A phenylalanine sits in the middle of the strand that this antibody Fv is modelled against, flanked by leucine and valines, with acidic residues and a lysine-bearing loop nearby. The target is a bacterial clan AA aspartic protease. All structures and outcomes here are model predictions, and none has been checked by experiment.

Target sequence: MANKKANINLALDTGATATVISAKRLERLGYDLKNPEDEIYITTGSGLVFVPKVKIEKLTALGNTKENFLVVAHDLPPTVSVDGVLGLDFMRGHVLTVDFIQGFIELQ

Starting Fv: VH: QVQLQESGPGLVAPSQSLSITCTVSGFSLTKRAINWVRQPPGKGLEWLGMIFSDGSTRYNSALKSRLSISKDNSKSQVFLKMNSLHTDDTARYYCARPYYSSLAYWGQGTTVTVSS VL: DIVLTQSPASLSASVGETVTITCRASGNLGNLLAWYQQKQGKSPQLLVYYASNLDDGVPSRFSGSGSGTQYSLKINSLQPDDFGSYYCQHMDGKITFGGGTKLEIK

A model of the two together, with the target as the first chain:
């Protein structure tokens, strides 16, 4: 079986402790969201949701690669144009630089 | 394979207590919640309560005073106890595992008849 | 507490027809609404979650729609195997089921 790859758009969010990726995107990559490695539950204003946490083989963002990386699988509102959120769990141990003058983001 | 299987007493007298066991396989109770749902003959589905992976519980407020849900993680068993039975408690009792905000996996159910 | 009102309570239809079952909520569900099919003598089976996502193995003739307080399950081209009862469901700190819709095939 060949490994599947995808390019996804993640919003950088230093206020998020966990990286979240669209459940539909992860399903297309072959991840089993009904029997995940772990799950959490979230109480929202509209209800209770049991969201899967799945281990992805490789996530590359901002020139950095994490292997066997645990992400939360959750569908985003239809009004959002991104496929997920890159959170603090990806950034821990690095220096994040946001340069508004020259227009770049860098994770070292 | 994910499986849930209920076992219970079948026939119980009014005013006595009901004990039902849900035995699970294919997943760990330390990682998943379990819900209890019942269905009286010819009627709809009624949620009874749930036990979360950490052992905390939620109950149907109308039945809370008579219900207790517990589990034994090492035996892969969840327990439902209901006290002070009435004939209206006659139903098929199910355990189920959530997915998202739904119940994706159900046991076959076990019928409990409360009759004098 | 959220109340779910299903309509109709019962429905008869012929093979090949299209039917729609509705679920009205007493408050906004944020699309956290599921649909189940229960054949006589069997456990409920998940059809739809998050208002419109089909569960694995559910035929594409089933579809869920709606938002806010109004949701629907549509069944195109009814098959003999589709008869049974249908329930909507919401989860917030508790689980609430609709009263059910019994679908009989003529």
């Amino acid at each position: 079986m060949a490994n599947k790859k995808a390019n996804i758009n993640l919003a950088l969010d230093t206020g998020a402790t966990a990286t979240v990726i669209s459940a539909k995107r992860l399903e297309r990559l072959g991840y089993d969201l009904k029997n995940p490695e772990d799950e959490i539950y979230i109480t929202t204003g509209s209800g209770l949701v049991f969201v899967p946490k799945v281990k992805i083989e490789k996530l590359t963002a901002l020139g950095n690669t994490k292997e066997n990386f645990l992400v939360v699988a959750h569908d985003l509102p239809p009004t959002v144009s991104v496929d997920g959120v890159l959170g603090l769990d990806f950034m821990r141990g690095h220096v994040l630089t946001v340069d508004f003058i020259q227009g770049f983001i860098e994770l070292q | 394979q994910v499986q849930l299987q209920e076992s219970g007493p079948g026939l119980v007298a009014p005013s006595q207590s009901l004990s039902i066991t849900c035995t699970v396989s294919g997943f760990s109770l330390t990682k998943r919640a379990i819900n209890w749902v019942r269905q009286p003959p010819g009627k709809g589905l009624e949620w009874l309560g749930m036990i979360f992976s950490d052992g905390s519980t939620r109950y149907n407020s109308a039945l809370k005073s008579r219900l207790s849900i517990s589990k034994d993680n090492s035996k892969s068993q969840v327990f439902l106890k209901m006290n002070s039975l009435h004939t209206d408690d006659t139903a098929r009792y199910y355990c189920a595992r959530p997915y998202y905000s739904s119940l994706a996996y159900w046991g076959q159910g076990t019928t409990v008849t409360v009759s004098s | 507490d959220i109340v779910l009102t299903q309509s109709p309570a019962s429905l008869s239809a012929s093979v090949g027809e299209t039917v729609t079952i509705t679920c009205r909520a007493s408050g906004n569900l944020g699309n956290l609404l599921a649909w189940y099919q229960q054949k006589q003598g069997k456990s409920p089976q998940l059809l739809v979650y998050y208002a419109s996502n089909l569960d694995d193995g559910v035929p594409s003739r089933f579809s869920g729609s709606g938002s806010g307080t109004q949701y629907s399950l549509k069944i195109n081209s009814l098959q003999p195997d589709d008869f049974g009862s249908y329930y909507c469901q919401h989860m917030d700190g508790k689980i609430t089921f609709g009263g059910g819709t019994k679908l009989e095939i003529k």

Numbering runs sequentially along each chain, without an antibody numbering scheme. The phenylalanine is target Phe50, and at the start VH Ala33, Phe52 and Pro98 and VL Met91 gather around it. VH Tyr100 and VL Met91 hydrogen-bond to its strand, backbone to backbone. VH Lys31 forms a salt bridge with target Asp38, as does VL Asp55 with target Lys34. Each mutant is built on, and compared with, the best design so far, called the parent.

## Mutant 1

VH Arg32Phe/Tyr99Trp is predicted to be beneficial. In CDR-H1, Phe32 gives up the arginine's hydrogen bond to the backbone of target Pro36 but still rests against Pro36 and Glu39. In CDR-H3, Trp99 covers target Leu33 and Lys34 as the tyrosine did. Next door, VH Tyr100 trades a hydrogen bond with target His74 for one to the Ala73 backbone and reaches Pro52. Broader nonpolar contact may explain the gain, though neither mutation can be credited separately. This mutant becomes the parent.

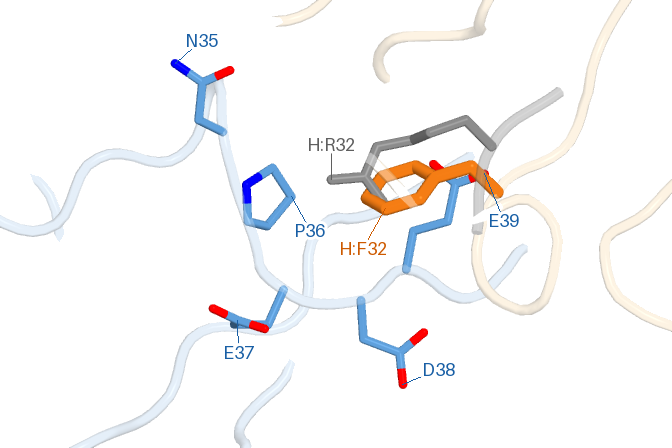
VH Arg32Phe near target Pro36, Asp38 and Glu39, with the old side chain in gray, the new one in orange and target residues in blue. Only one of the repeated predictions is pictured each time, with dashes for its possible hydrogen bonds; some don't hold up in repeat predictions, and the text doesn't count them.

## Mutant 2

VL Asp92Gly comes out ahead in the prediction. The CDR-L3 aspartate only grazes target Ser46, Gly47 and Leu48, and glycine stays marginally in touch with the last two. Elsewhere, VH Trp99 gains a hydrogen bond to the target Leu33 backbone. Shedding a poorly partnered side chain, or freeing the backbone, may help the loop settle. Gly92 is carried forward.

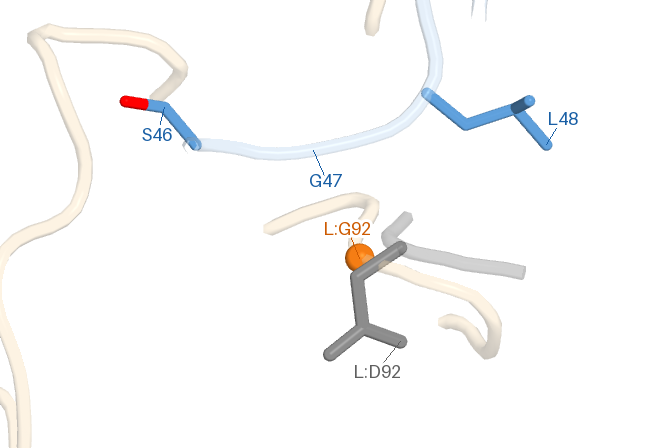
VL Asp92Gly beside target Ser46, Gly47 and Leu48.

## Mutant 3

VH Ser101Asn is predicted to be neutral. The CDR-H3 serine hydrogen-bonds to the backbone of target Leu48, whereas the longer asparagine merely brushes Leu48 and Val49. Losing that bond has no evident cost in this parent, which stays unchanged.

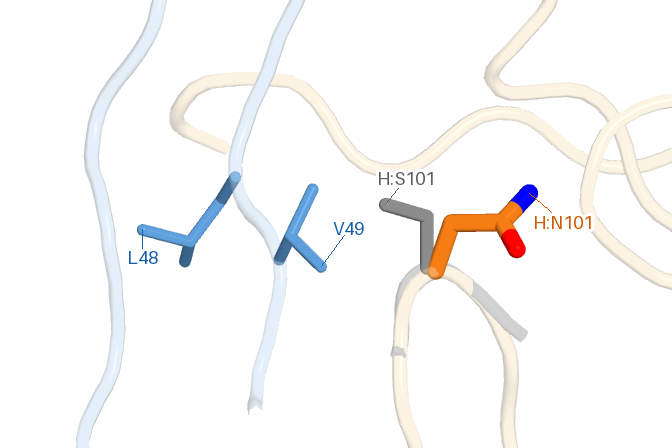
VH Ser101Asn next to target Leu48 and Val49.

## Mutant 4

With VL Gly92Met, the design falls behind in the prediction. Methionine makes fuller contact than glycine, lying against target Ser46 and Gly47, but the bond from VH Trp99 to the target Leu33 backbone disappears. Since both aspartate and methionine trail glycine, this position probably benefits from compactness or flexibility more than from added contact.

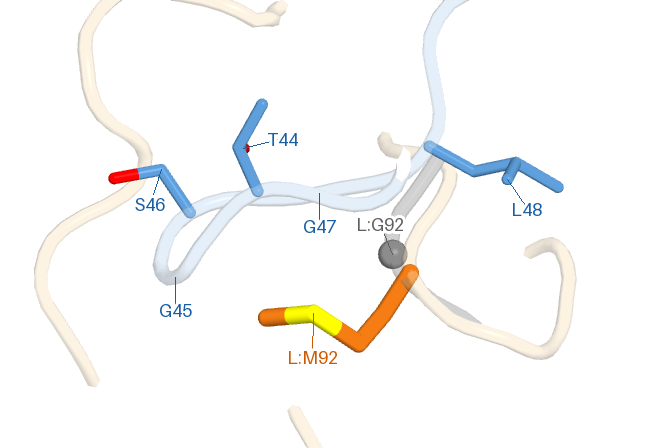
VL Gly92Met alongside target Ser46, Gly47 and Leu48.

## Mutant 5

VL Leu32Ile/Gly92Asp is predicted to be strongly deleterious. In the parent, Leu32 of CDR-L1 lies across target Ser46, Gly47 and Val49; the mutant cannot be placed reliably, so its contacts are unknown. Restoring Asp92 leaves Leu32Ile as the only difference from mutant 1, which points to isoleucine as the additional problem. Its branch close to the backbone may fit this surface poorly.

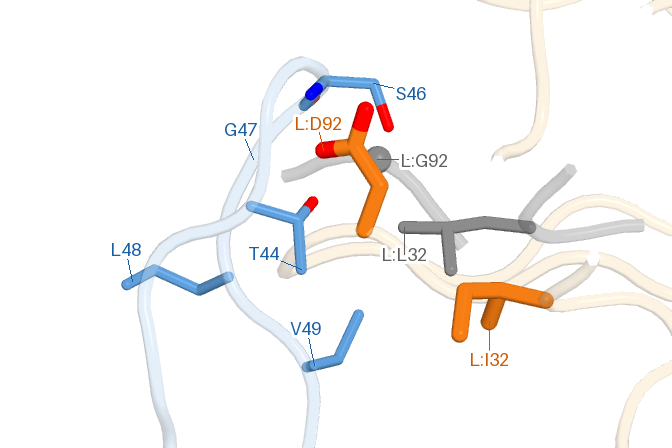
VL Leu32Ile/Gly92Asp with target Ser46, Gly47, Leu48 and Val49.

## Mutant 6

The prediction puts VH Phe32Asp far behind. The ring that covers target Pro36 and Glu39 is gone, and no dependable arrangement of the complex emerges. Aspartate offers little nonpolar surface and would bring negative charge toward an acidic strand, both plausible reasons for the drop.

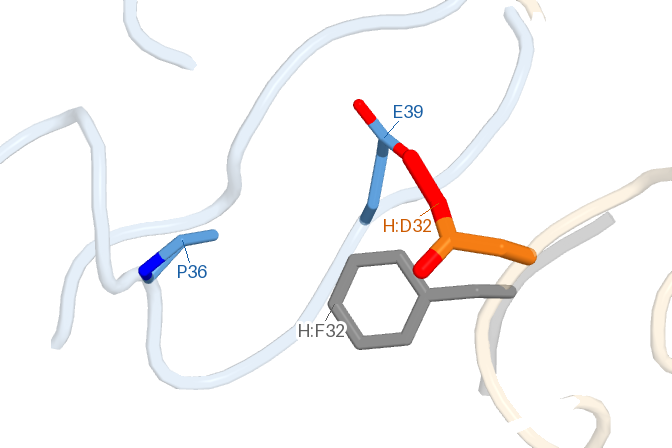
VH Phe32Asp facing target Pro36 and Glu39.

## Mutant 7

Combining VH Arg58Pro with VL Tyr49Lys is neutral in the prediction. The CDR-H2 arginine only skims target Leu48, and proline has no persistent contact. The VL framework position stays off the target as either tyrosine or lysine. VH Met50 picks up contact with target Phe50, without apparent benefit, and the parent is retained.

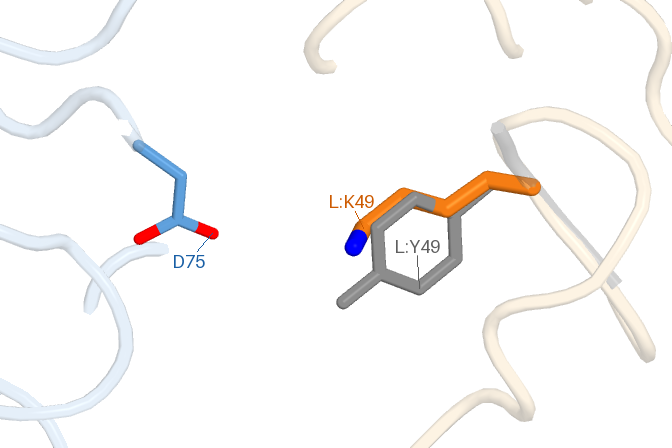
VL Tyr49Lys shown with target Asp75.

## Mutant 8

VH Tyr100Glu with VL Gly30Ala comes out far behind in the prediction. Glutamate keeps the main-chain hydrogen bond with target Phe50 but loses the tyrosine's contacts with Val49, Val51 and Pro52 and its bond to the Ala73 backbone. VL position 30, in CDR-L1, just grazes target Ser46 either way. Replacing a ring with a charge on a hydrophobic patch is the likelier cause, although the pair does not isolate it.

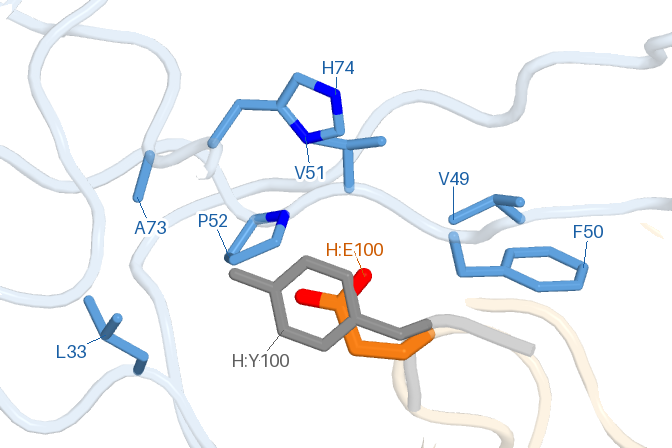
VH Tyr100Glu among target Val49, Phe50, Val51, Pro52 and Ala73.

## Mutant 9

For VL His90Ile, the predicted effect is neutral. The CDR-L3 histidine hydrogen-bonds to the target Ser46 backbone, while isoleucine makes no lasting contact. VH Phe52 also slips off target Leu48. The histidine's bond appears dispensable, but the mutation offers no advantage and is not kept.

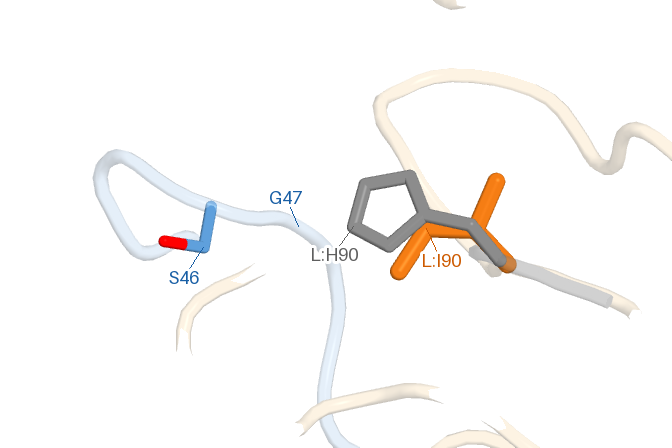
VL His90Ile near target Ser46 and Gly47.

## Mutant 10

A beneficial effect is predicted for VH Trp99Phe. Tryptophan touches target Lys34 and hydrogen-bonds to the Leu33 backbone. Phenylalanine cannot make that bond, but it nestles against Leu33, Lys34 and Pro52. VL Asp55 gains close contact with target Lys34, while VL Asp56 approaches the like-charged target Asp32. The smaller ring seems to fit well enough to outweigh both the lost bond and any repulsion. This is the new parent.

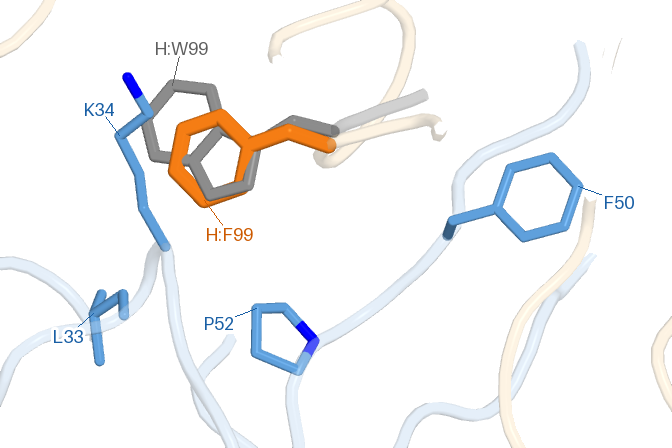
VH Trp99Phe beside target Leu33, Lys34 and Pro52.

## Mutant 11

VH Ala104Leu with VL Leu29Ile comes out level in the prediction. Leu104 in CDR-H3 leans on target Lys34, which alanine hardly reaches, and VL Asp56 gains a salt bridge to that lysine. However, VH Tyr105 leaves target Lys34, VH Phe32 leaves Asp38, and VH Ala33 loses a backbone hydrogen bond to Glu39. VL position 29 remains at the fringe of target Ser46. Gains and losses may cancel, and the parent stands.

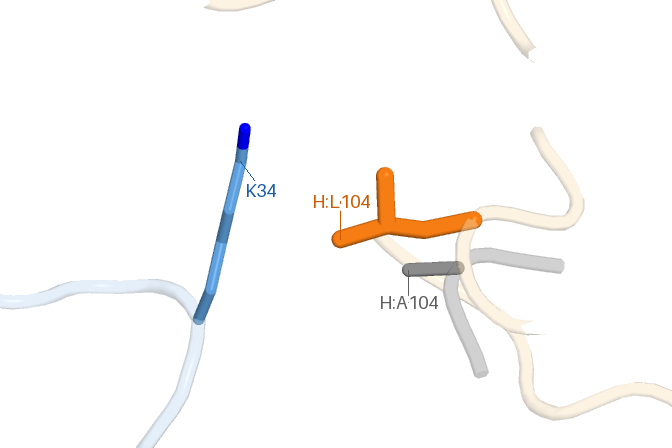
VH Ala104Leu next to target Lys34.

## Mutant 12

VH Ser101Asn, now on the parent carrying VH Phe99, is predicted to be deleterious. Again the hydrogen bond to the target Leu48 backbone gives way to glancing contact with Leu48 and Val49. This time VL Asp56 also comes near target Glu27, another negative charge. The local contacts do not explain the difference from mutant 3, so the serine's value may depend on the surrounding loop.

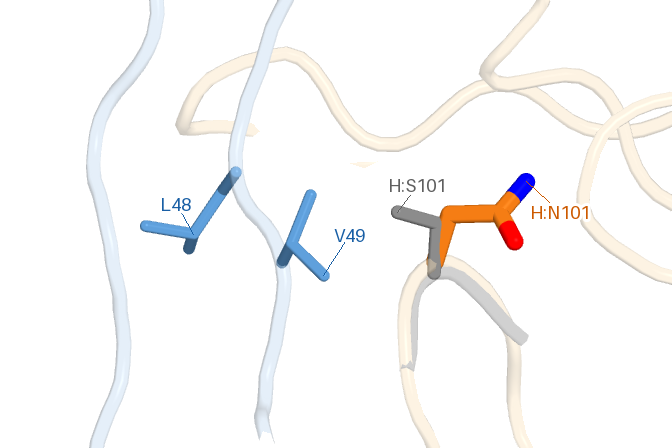
VH Ser101Asn with target Leu48 and Val49.

## Mutant 13

VH Met50Ile with VL Met91Val ends up behind in the prediction. In CDR-H2, position 50 switches from target Leu48 to Phe50. In CDR-L3, Val91 keeps the backbone bond and side-chain contact with target Leu48 but no longer reaches Phe50. Long, flexible methionines may wrap these hydrophobic residues better than branched replacements do, though either mutation could be responsible.

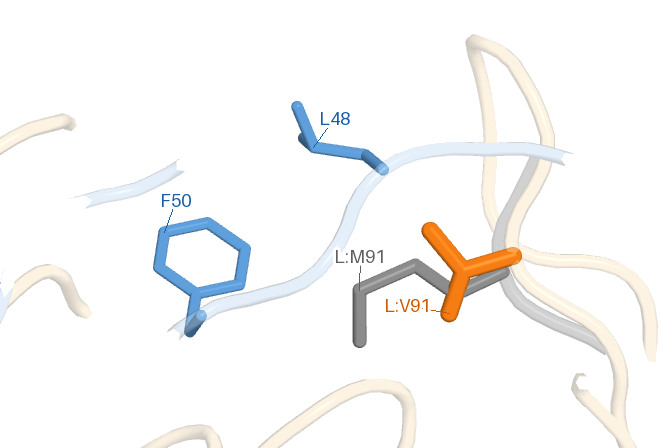
VL Met91Val beside target Leu48 and Phe50.

## Mutant 14

A strongly deleterious outcome is predicted for VH Phe32Lys/Tyr100Leu. Lys32 hydrogen-bonds to the target Pro36 backbone, as the original arginine did, and touches Pro36 and Glu39 but not Asp38. Leu100 retains target Val49, Pro52 and the main-chain bond with Phe50, yet loses Val51 and the bond to Ala73. A restored salt bridge between VH Lys31 and target Asp38 does not make up the difference. Both aromatic rings go together, so their shares are unknown.

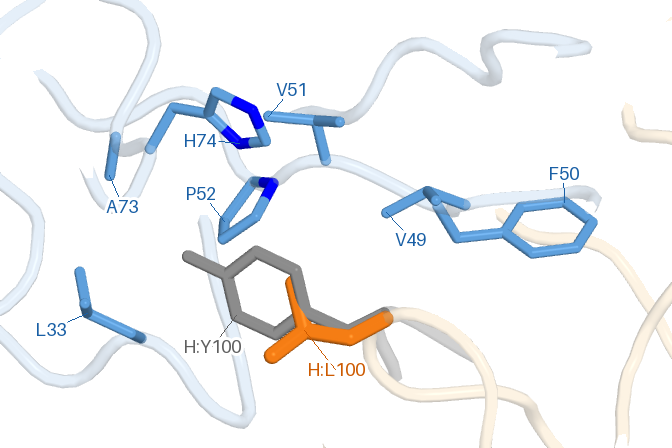
VH Tyr100Leu among target Val49, Phe50, Val51, Pro52 and Ala73.

## Mutant 15

VH Arg58Lys is predicted to be neutral. Lysine preserves the charge and drops the arginine's faint contact with target Leu48. Together with the earlier proline, this suggests that the position contributes little. The parent keeps arginine.

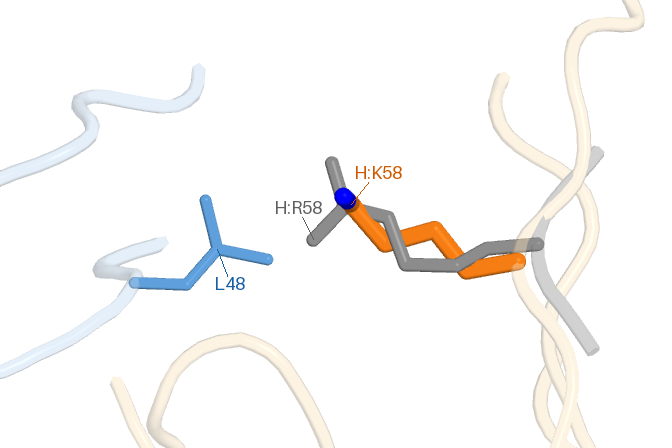
VH Arg58Lys near target Leu48.

## Mutant 16

On its own, VH Tyr100Thr lands far behind in the prediction. The main-chain bond with target Phe50 survives, but threonine loses Val49, Val51, Pro52 and the hydrogen bond to Ala73. VH Ala33 also loses its bond to target Glu39, and new polar contacts from VH Lys31 and Arg97 do not compensate. This single mutation isolates the importance of the tyrosine side chain. In line with the glutamate and leucine mutants, the patch seems to need a broad ring, perhaps with its hydroxyl.

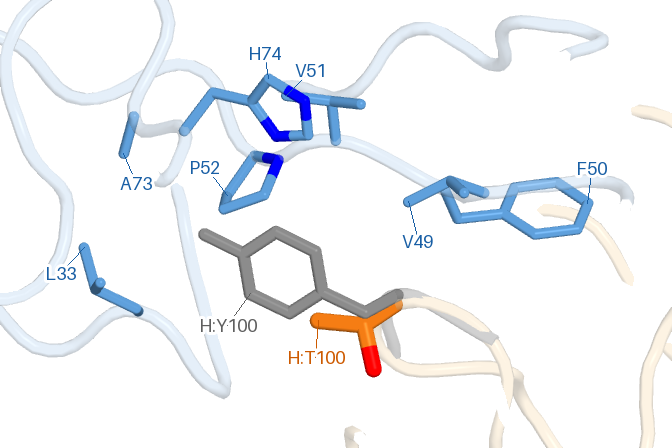
VH Tyr100Thr facing target Val49, Phe50, Val51, Pro52 and Ala73.

## Mutant 17

VH Pro98Lys is strongly deleterious in the prediction. Lysine touches target Phe50, as the CDR-H3 proline does, but other contacts give way: VH Phe32 with target Asp38, VH Ala33 with Glu39, and VH Met50 with Leu48. Proline may hold the loop in shape, and a long charged side chain may disturb this hydrophobic center.

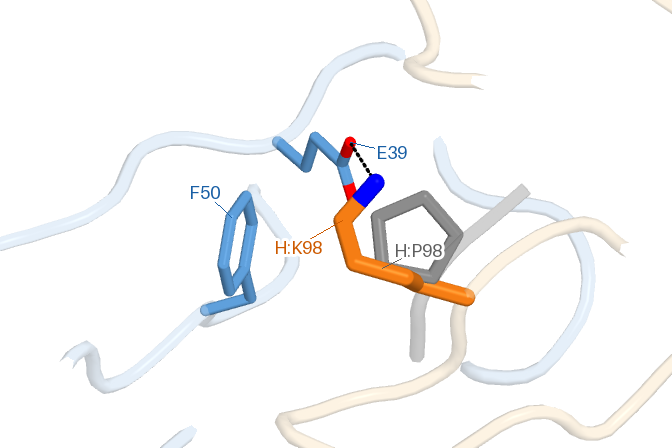
VH Pro98Lys near target Glu39 and Phe50.

## Mutant 18

VL Leu29Ile/Gly93Lys finishes level with the parent in the prediction. Either residue at CDR-L1 position 29 only brushes target Ser46, and CDR-L3 position 93 has no consistent target contact before or after. Both appear peripheral, and neither mutation is kept.

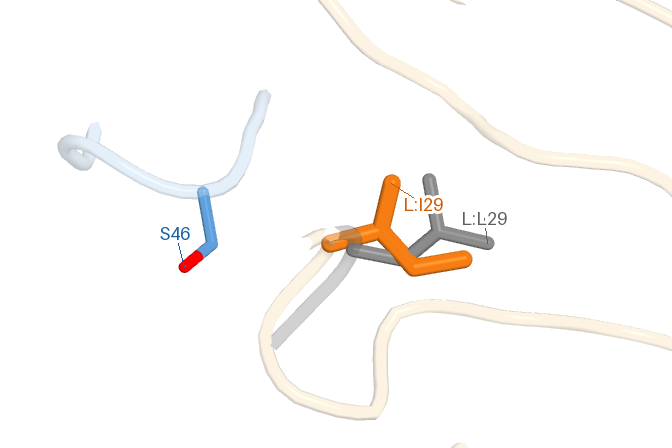
VL Leu29Ile next to target Ser46.

## The resulting design

The best design overall is mutant 10, which differs from the start by VH Arg32Phe/Tyr99Phe and VL Asp92Gly. It comes out far ahead of the starting Fv in the prediction, although confidence in its modelled interface is only moderate.

Final Fv: VH: QVQLQESGPGLVAPSQSLSITCTVSGFSLTKFAINWVRQPPGKGLEWLGMIFSDGSTRYNSALKSRLSISKDNSKSQVFLKMNSLHTDDTARYYCARPFYSSLAYWGQGTTVTVSS VL: DIVLTQSPASLSASVGETVTITCRASGNLGNLLAWYQQKQGKSPQLLVYYASNLDDGVPSRFSGSGSGTQYSLKINSLQPDDFGSYYCQHMGGKITFGGGTKLEIK

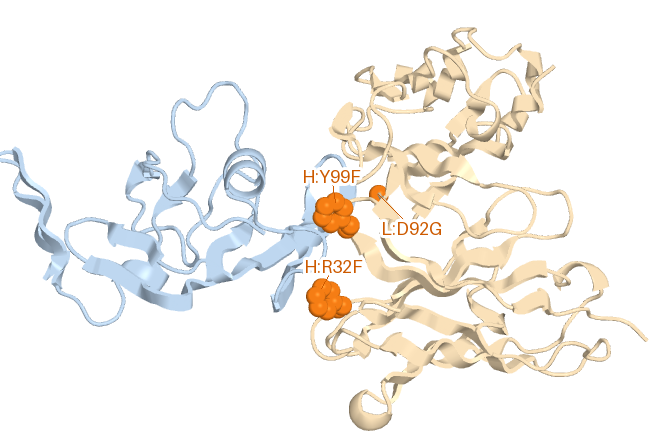
The whole final complex, with the target in pale blue, the binder in pale orange and side chains that differ from the start as orange spheres.

## What this target asks of a binder

The predictions favor nonpolar cover along the target strand from Leu48 to Pro52, secured by backbone hydrogen bonds. CDR-H3 carries much of this. It does best with proline at VH 98 against target Phe50, phenylalanine over tryptophan at VH 99, and tyrosine at VH 100 spanning target Val49, Val51 and Pro52. Serine is the safer choice at VH 101.

Around that core, the predictions favor phenylalanine at VH 32 over target Pro36, though its advantage over arginine is never isolated. They also favor leucine at VL 32, glycine at VL 92, and keeping the methionine pair at VH 50 and VL 91. VH 58 and 104 and VL 29, 49, 90 and 93 tolerate the substitutions tried.

The changes to avoid are aspartate at VH 32, lysine at VH 98, loss of the ring at VH 100, isoleucine at VL 32, and added bulk or negative charge at VL 92. In these models, a close fit to the hydrophobic strand generally counts for more than an extra salt bridge at its edge.